# A minibinder for Nematocida ribosomal protein L27

The target, 60S ribosomal protein L27 from Nematocida: MLFDKETVVILSKGKYAGCKGVIVEEIKKGDKFEYVTIVGLAKAPVPVTENMTDRQKKRRESVKCFVKKMNIRHLMSTKYKMENVFDKMQIVDTTDMSEKVCLVKEAEKLFKAAYANNPAHWVFKKQVV

The starting design, an 84-residue helical minibinder: HSEKEYKEYLKILGKLAKNPKKVKRFLELVEKTKSYEAFFRLVERIIEIYEKYAKSKDPNKQKKANELIGRAFKASIMYLETLQ

Backbone model:
């Protein structure tokens, strides 16, 4: 299975197992371990209606993201791609909490904009169990 | 993986999984998609969770194990649905 940049994946292990994500940094050539960087949806946006309160609208429109470097063995690749959403986002490998928070907030803004442009994208679909 | 291994892992899944509706749905999807690698991957993950958490009498670890097993089923079912 290919784990190319912009591929939509499902996380099979860890805190975010069962979440969907998008590969934003693929495996580097010559690396011993097959790690990728994922921008994932911990909370996907949900459609709102005009008769909802401002509080309901804010909660349903909110997006929570995470950014993780993961071994591909803990991911399942799908046929879906999410192109041209994260292409200009700079991935910084840092332990600095403030920089990581900024990266996650940028990812949330980009995912929210992607939802506005294409709310039907598979990455936003809620699994019915 | 062999048919003998598959049957053995079915027994393990039946012992360790506590939600028969999710087990039934998952196995139906495995048969429809023929993705037996997803089957073995899920059962192996459930074994890992059991070994780490569910052997303990600690109710917090038991609760964590149930949560993690539920997430594992969700991930596997979602993946198999993309193959249809």
């Amino acid at each position: 299975m290919l784990f190319d940049k912009e591929t939509v994946v499902i996380l099979s292990k860890g805190k975010y197992a069962g979440c969907k994500g998008v590969i934003v940094e693929e495996i580097k050539k010559g690396d011993k371990f097959e790690y990728v960087t994922i921008v994932g949806l911990a909370k996907a946006p949900v459609p709102v209606t005009e008769n909802m309160t401002d509080r309901q609208k804010k909660r349903r429109e909110s997006v929570k993201c995470f950014v993780k470097k993961m071994n591909i063995r803990h991911l399942m690749s799908t046929k879906y791609k999410m192109e041209n959403v994260f292409d200009k986002m700079q991935i910084v490998d840092t332990t600095d909490m403030s920089e990581k928070v900024c990266l996650v907030k940028e990812a949330e803004k980009l995912f929210k904009a992607a939802y506005a442009n294409n709310p039907a994208h598979w990455v936003f679909k809620k699994q019915v169990v | 993986h062999s048919e003998k291994e598959y049957k053995e892992y079915l027994k393990i899944l039946g012992k360790l999984a506590k939600n028969p509706k999710k087990v039934k749905r998952f196995l139906e999807l495995v048969e429809k998609t023929k993705s037996y690698e997803a089957f073995f991957r899920l059962v192996e993950r459930i074994i890992e969770i059991y070994e780490k958490y569910a052997k303990s009498k600690d109710p917090n670890k038991q609760k964590k194990a149930n949560e993690l097993i539920g997430r594992a089923f969700k991930a596997s079912i979602m993946y198999l649905e993309t193959l249809q």

The site combines target strand residues, including I10, G18, K20 and M76, with surrounding loops, the helical W122 and the tail from Q127 to V129. All structures and changes in binding here are predictions, not measurements. Each step makes substitutions in the incumbent, the best binder so far.

## Helix 4 and its neighbours

Problem: In helix 4, A75 grazes target I10, L11, S12, G18 and M76, while E81 brushes target Q127. What does A75L/E81K do?

Solution: Predicted affinity falls sharply, and no reliable complex emerges. Leucine may crowd the target's surface, though the charge reversal could also contribute.

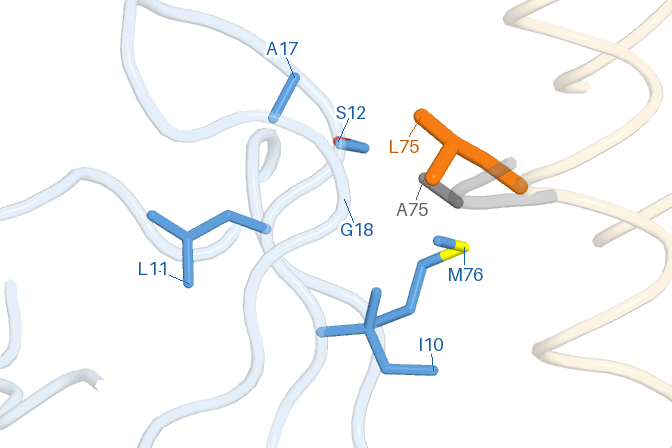
A75L near target I10, S12, G18 and M76, with the old side chain gray, the new one orange and target residues blue. Each close-up shows one of several predicted models, with close polar atoms joined by dashes; a bond that most other predictions lack is treated as absent in the text.

Problem: K22 in helix 2 rests against target V129, and E48 in helix 3 forms a salt bridge with target K13. How does K22Y/E48A fare?

Solution: It is predicted to weaken binding. Tyrosine still meets V129, but alanine loses the salt bridge, a possible cause.

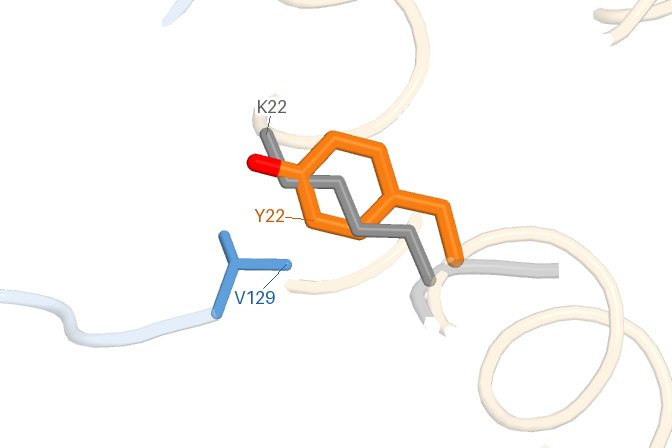
K22Y beside target V129.

Problem: K22 touches target V129, and S76 in helix 4 only skims target M76. What follows from K22E/S76F?

Solution: Predicted affinity increases, making this the incumbent. F76 lies against target S12 and M76, while E22 hardly reaches V129. Burying an aromatic ring against methionine plausibly outweighs the hydrogen bonds that binder R41 loses to target S12 and L75, although neither substitution is tested alone.

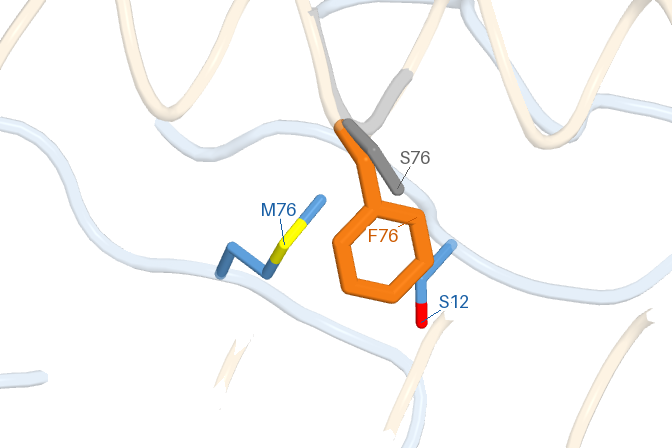
S76F with target S12 and M76.

Problem: A75 still sits lightly over target I10 and G18, with E81 near target Q127. What about A75L/E81L?

Solution: Binding is predicted to weaken greatly, with no credible placement of the binder. Leucine at 75, shared with the first step, is the natural suspect.

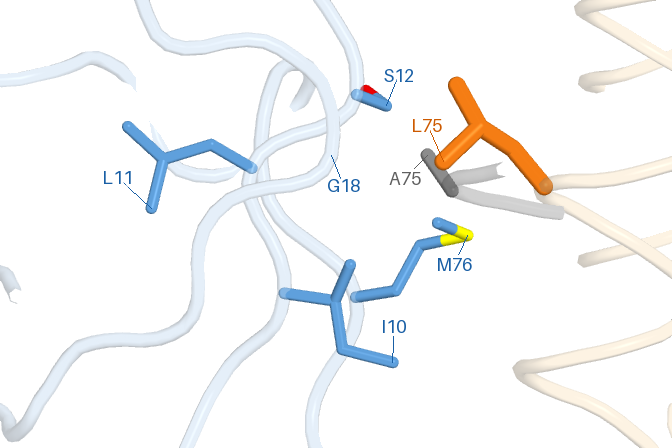
A75L facing target I10, L11, S12, G18 and M76.

Problem: R41 in helix 3 hydrogen-bonds to the backbone of target R73, and A75 grazes the strands. Does R41Q/A75S change anything?

Solution: Predicted affinity is much lower. Serine keeps alanine's light contacts, but the shorter glutamine loses the backbone bond. That loss, or a hydroxyl in a largely nonpolar spot, may be responsible.

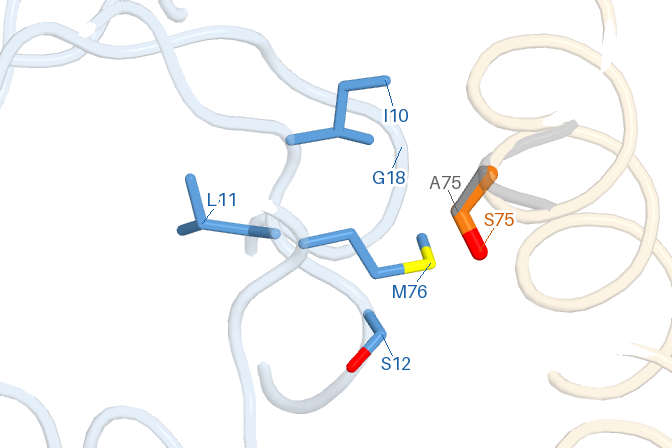
A75S near target I10, S12, G18 and M76.

## The periphery

Problem: E22 and E81 make glancing contact with target V129 and Q127, respectively. What comes of E22R/E81F?

Solution: Predicted affinity is essentially unchanged, and the incumbent stays. Neither new side chain holds a target contact, suggesting that these positions contribute little.

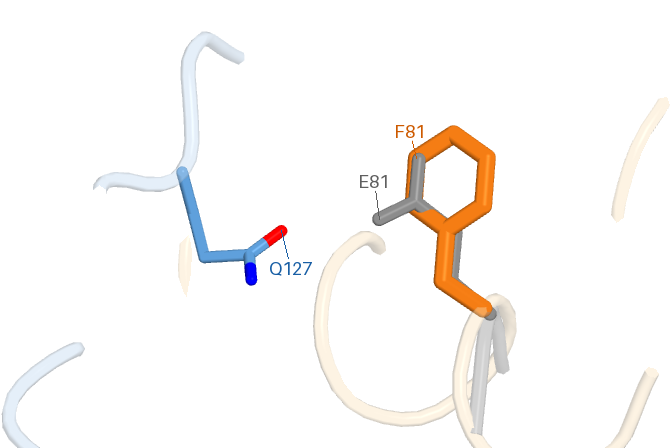
E81F near target Q127.

Problem: Y50 in helix 3 and L68 in helix 4 have no lasting contact with the target. Does Y50H/L68E matter?

Solution: The pair is predicted to strengthen binding and joins K22E/S76F in the incumbent. Neither new residue engages the target, so contacts do not explain the gain.

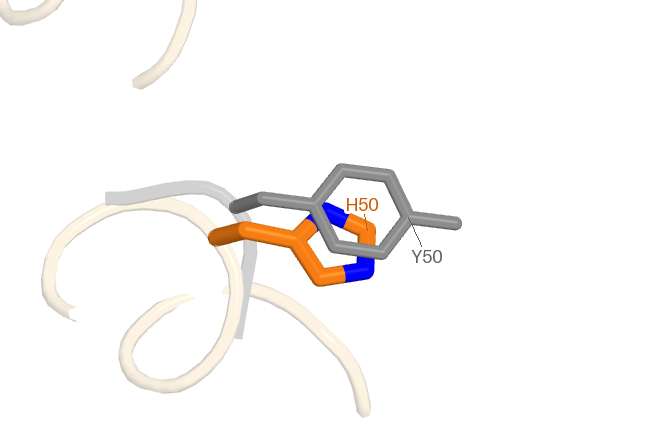
Y50H, with no target residue close enough to draw.

## The helix 4 face and helix 3

Problem: A75 lies lightly on the strands, and Y79 in helix 4 leans on target M76. What does A75T/Y79F bring?

Solution: Predicted affinity decreases. T75 presses on target G18 and F79 adds target I10. Binder K74 and M78 gain target V128 but lose G18 and Q127, respectively, while binder R45 leaves target K13. Branched threonine may shift the helix, so new contacts come at the expense of old ones.

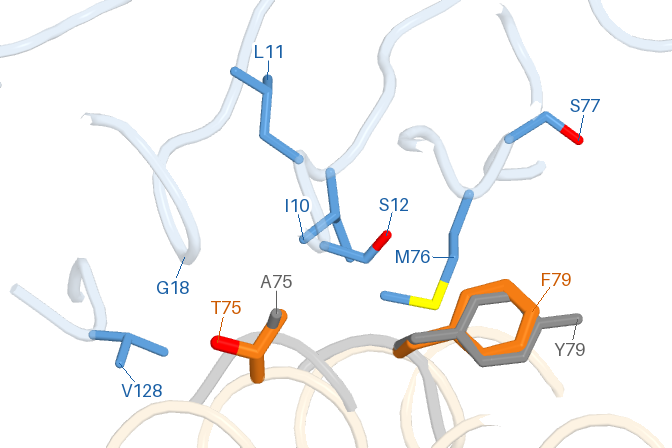
A75T/Y79F with target I10, G18, M76 and V128.

Problem: K21 in helix 2 makes no regular target contact, while R71 in helix 4 lies against target A17. How does K21E/R71Y compare?

Solution: Predicted affinity drops steeply. Tyrosine still meets A17, E21 remains uninvolved, and binder K74 loses target G18. A rigid ring may fit this loop less well than flexible arginine, but the contacts hardly explain so large a change.

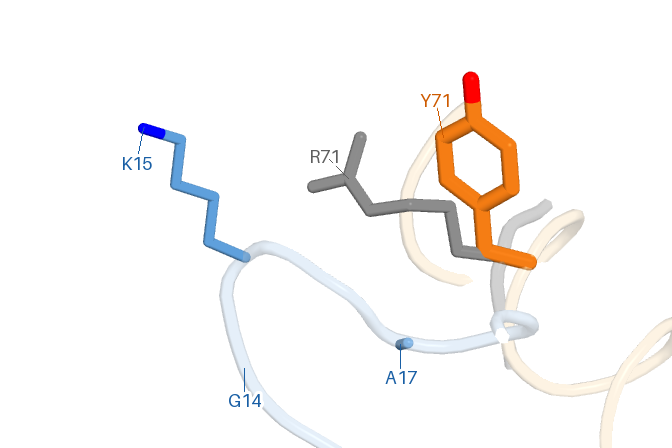
R71Y beside target G14, K15 and A17.

Problem: K21 stays clear of the target, and K74 in helix 4 touches target G18 and Q127. What is the effect of K21E/K74E?

Solution: Predicted affinity is lower. E74 trades both contacts for target V129 and may cover the surface less well. K21E appears in both this loss and the previous one, so it remains a suspect despite making no contact.

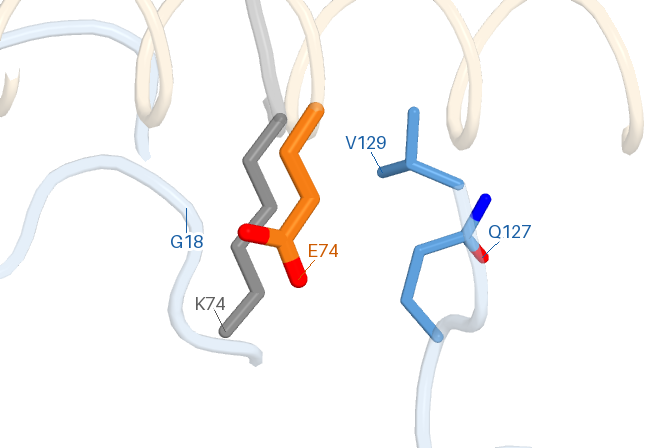
K74E among target G18, Q127 and V129.

Problem: R41 bonds to the backbone of target R73, and A75 skims target I10 and G18. Where does R41K/A75D lead?

Solution: It is predicted to weaken binding severely, leaving no dependable complex. Burying aspartate's charge is probably costly, and lysine may not reproduce arginine's hydrogen-bond geometry.

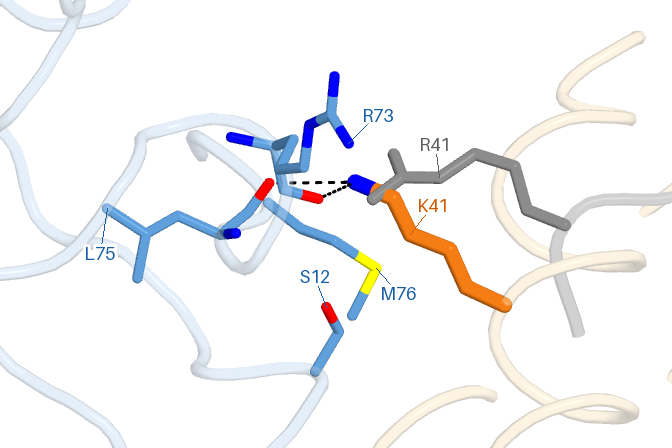
R41K near target S12, R73, L75 and M76.

Problem: E48 pairs with target K13, and K74 meets target G18 and Q127. What happens with E48I/K74L?

Solution: Predicted affinity holds about level, so the incumbent stands. The salt bridge disappears, L74 touches target Q127 and V129, and binder E81 gains a hydrogen bond to Q127. Either these compensate or the bridge matters less than K22Y/E48A suggested.

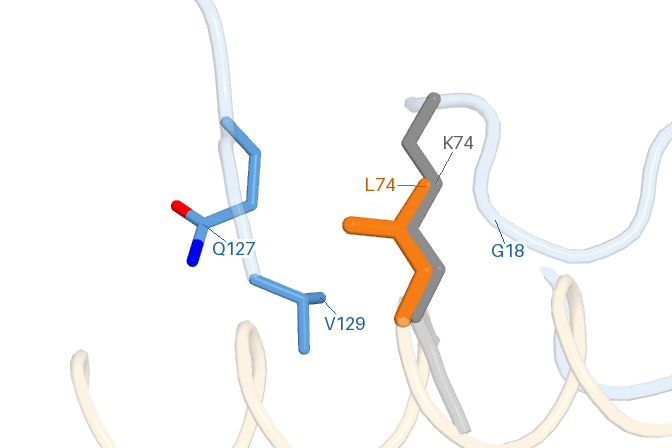
K74L with target G18, Q127 and V129.

## The tryptophan patch and its surroundings

Problem: M78 in helix 4 nestles among target I10, K20, W122 and Q127, while E48 pairs with target K13. What does E48K/M78E do?

Solution: Predicted affinity is far lower, and the binder finds no convincing position. Glutamate probably suits the mostly nonpolar patch poorly despite nearby K20, and K48 could repel K13.

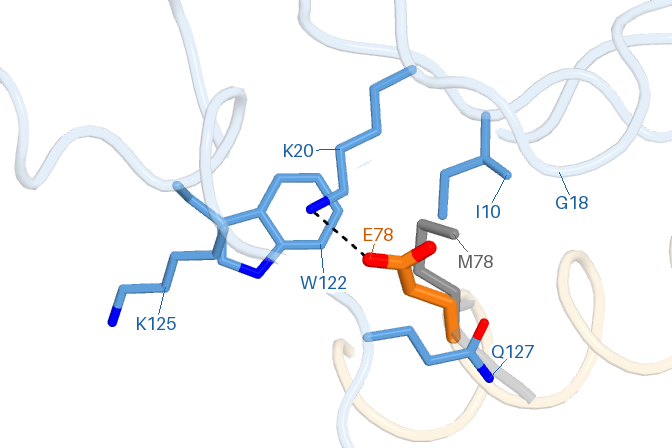
M78E among target I10, K20, W122 and Q127.

Problem: Binder F76 covers target S12 and M76, and binder M78 occupies the patch by target W122. How does F76V/M78K fare?

Solution: Predicted affinity plunges, with no trustworthy complex to inspect. Valine offers less surface than phenylalanine, and lysine would bring a positive charge beside target K20. Either could explain the loss.

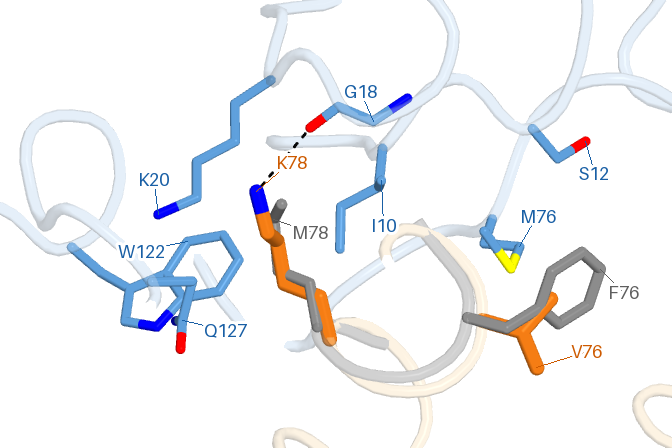
F76V/M78K with target I10, S12, K20, M76 and W122.

Problem: K21 has no persistent target partner, and E81 now just reaches target V128. What follows from K21L/E81D?

Solution: Binding is predicted to stay much the same, and the incumbent is retained. Neither new residue keeps a target contact, consistent with peripheral roles.

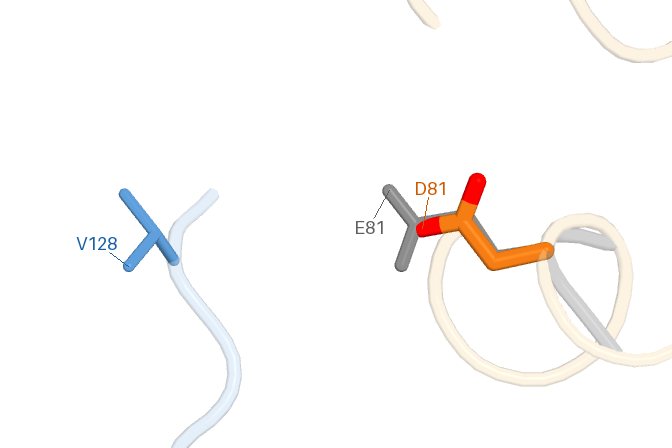
E81D near target V128.

Problem: R45 in helix 3 lies against target K13 despite their like charges, and A75 grazes the strands. What about R45Y/A75V?

Solution: Predicted affinity decreases greatly. Y45 keeps the K13 contact without the repulsion, and V75 presses on target G18 and V128. Binder M78 and Y79 gain target V128 and I10, but R71, K74 and M78 lose target A17, G18 and K20, respectively. The resemblance to A75T/Y79F suggests that branching at 75 displaces the helix.

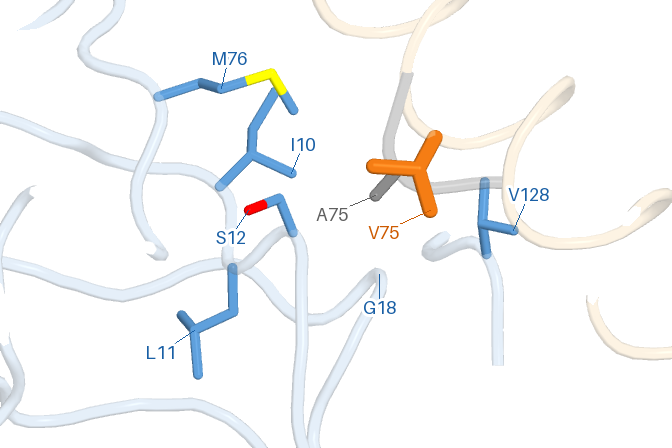
A75V near target I10, G18, M76 and V128.

## What the target wants

The best design carries K22E/Y50H/L68E/S76F, and its predicted affinity is much higher than the starting design's: HSEKEYKEYLKILGKLAKNPKEVKRFLELVEKTKSYEAFFRLVERIIEIHEKYAKSKDPNKQKKANEEIGRAFKAFIMYLETLQ

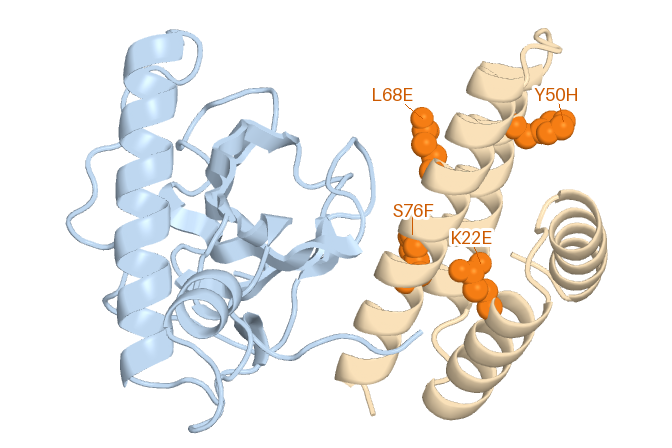
The final complex, target pale blue and binder pale orange, with side chains that differ from the start as orange spheres.

The predictions favor a largely nonpolar face on helix 4: aromatic F76 and Y79 against target M76, M78 against target I10 and W122, and T82 beside target T78, Y80 and W122. At position 75 they favor alanine. Every replacement tried there, whether bulky, branched, polar or charged, accompanies lower predicted affinity, though always alongside a second substitution.

Around this core, they favor arginine at 41 for its bond to the backbone of target R73, and long side chains at 71 and 74 against target A17, G18 and Q127. E48 complements target K13, but its salt bridge appears replaceable. H50 and E68 are favored as a pair for reasons the contacts leave open, while 22 and 81 seem tolerant. The predictions argue most consistently against enlarging position 75 or putting a charge at 78.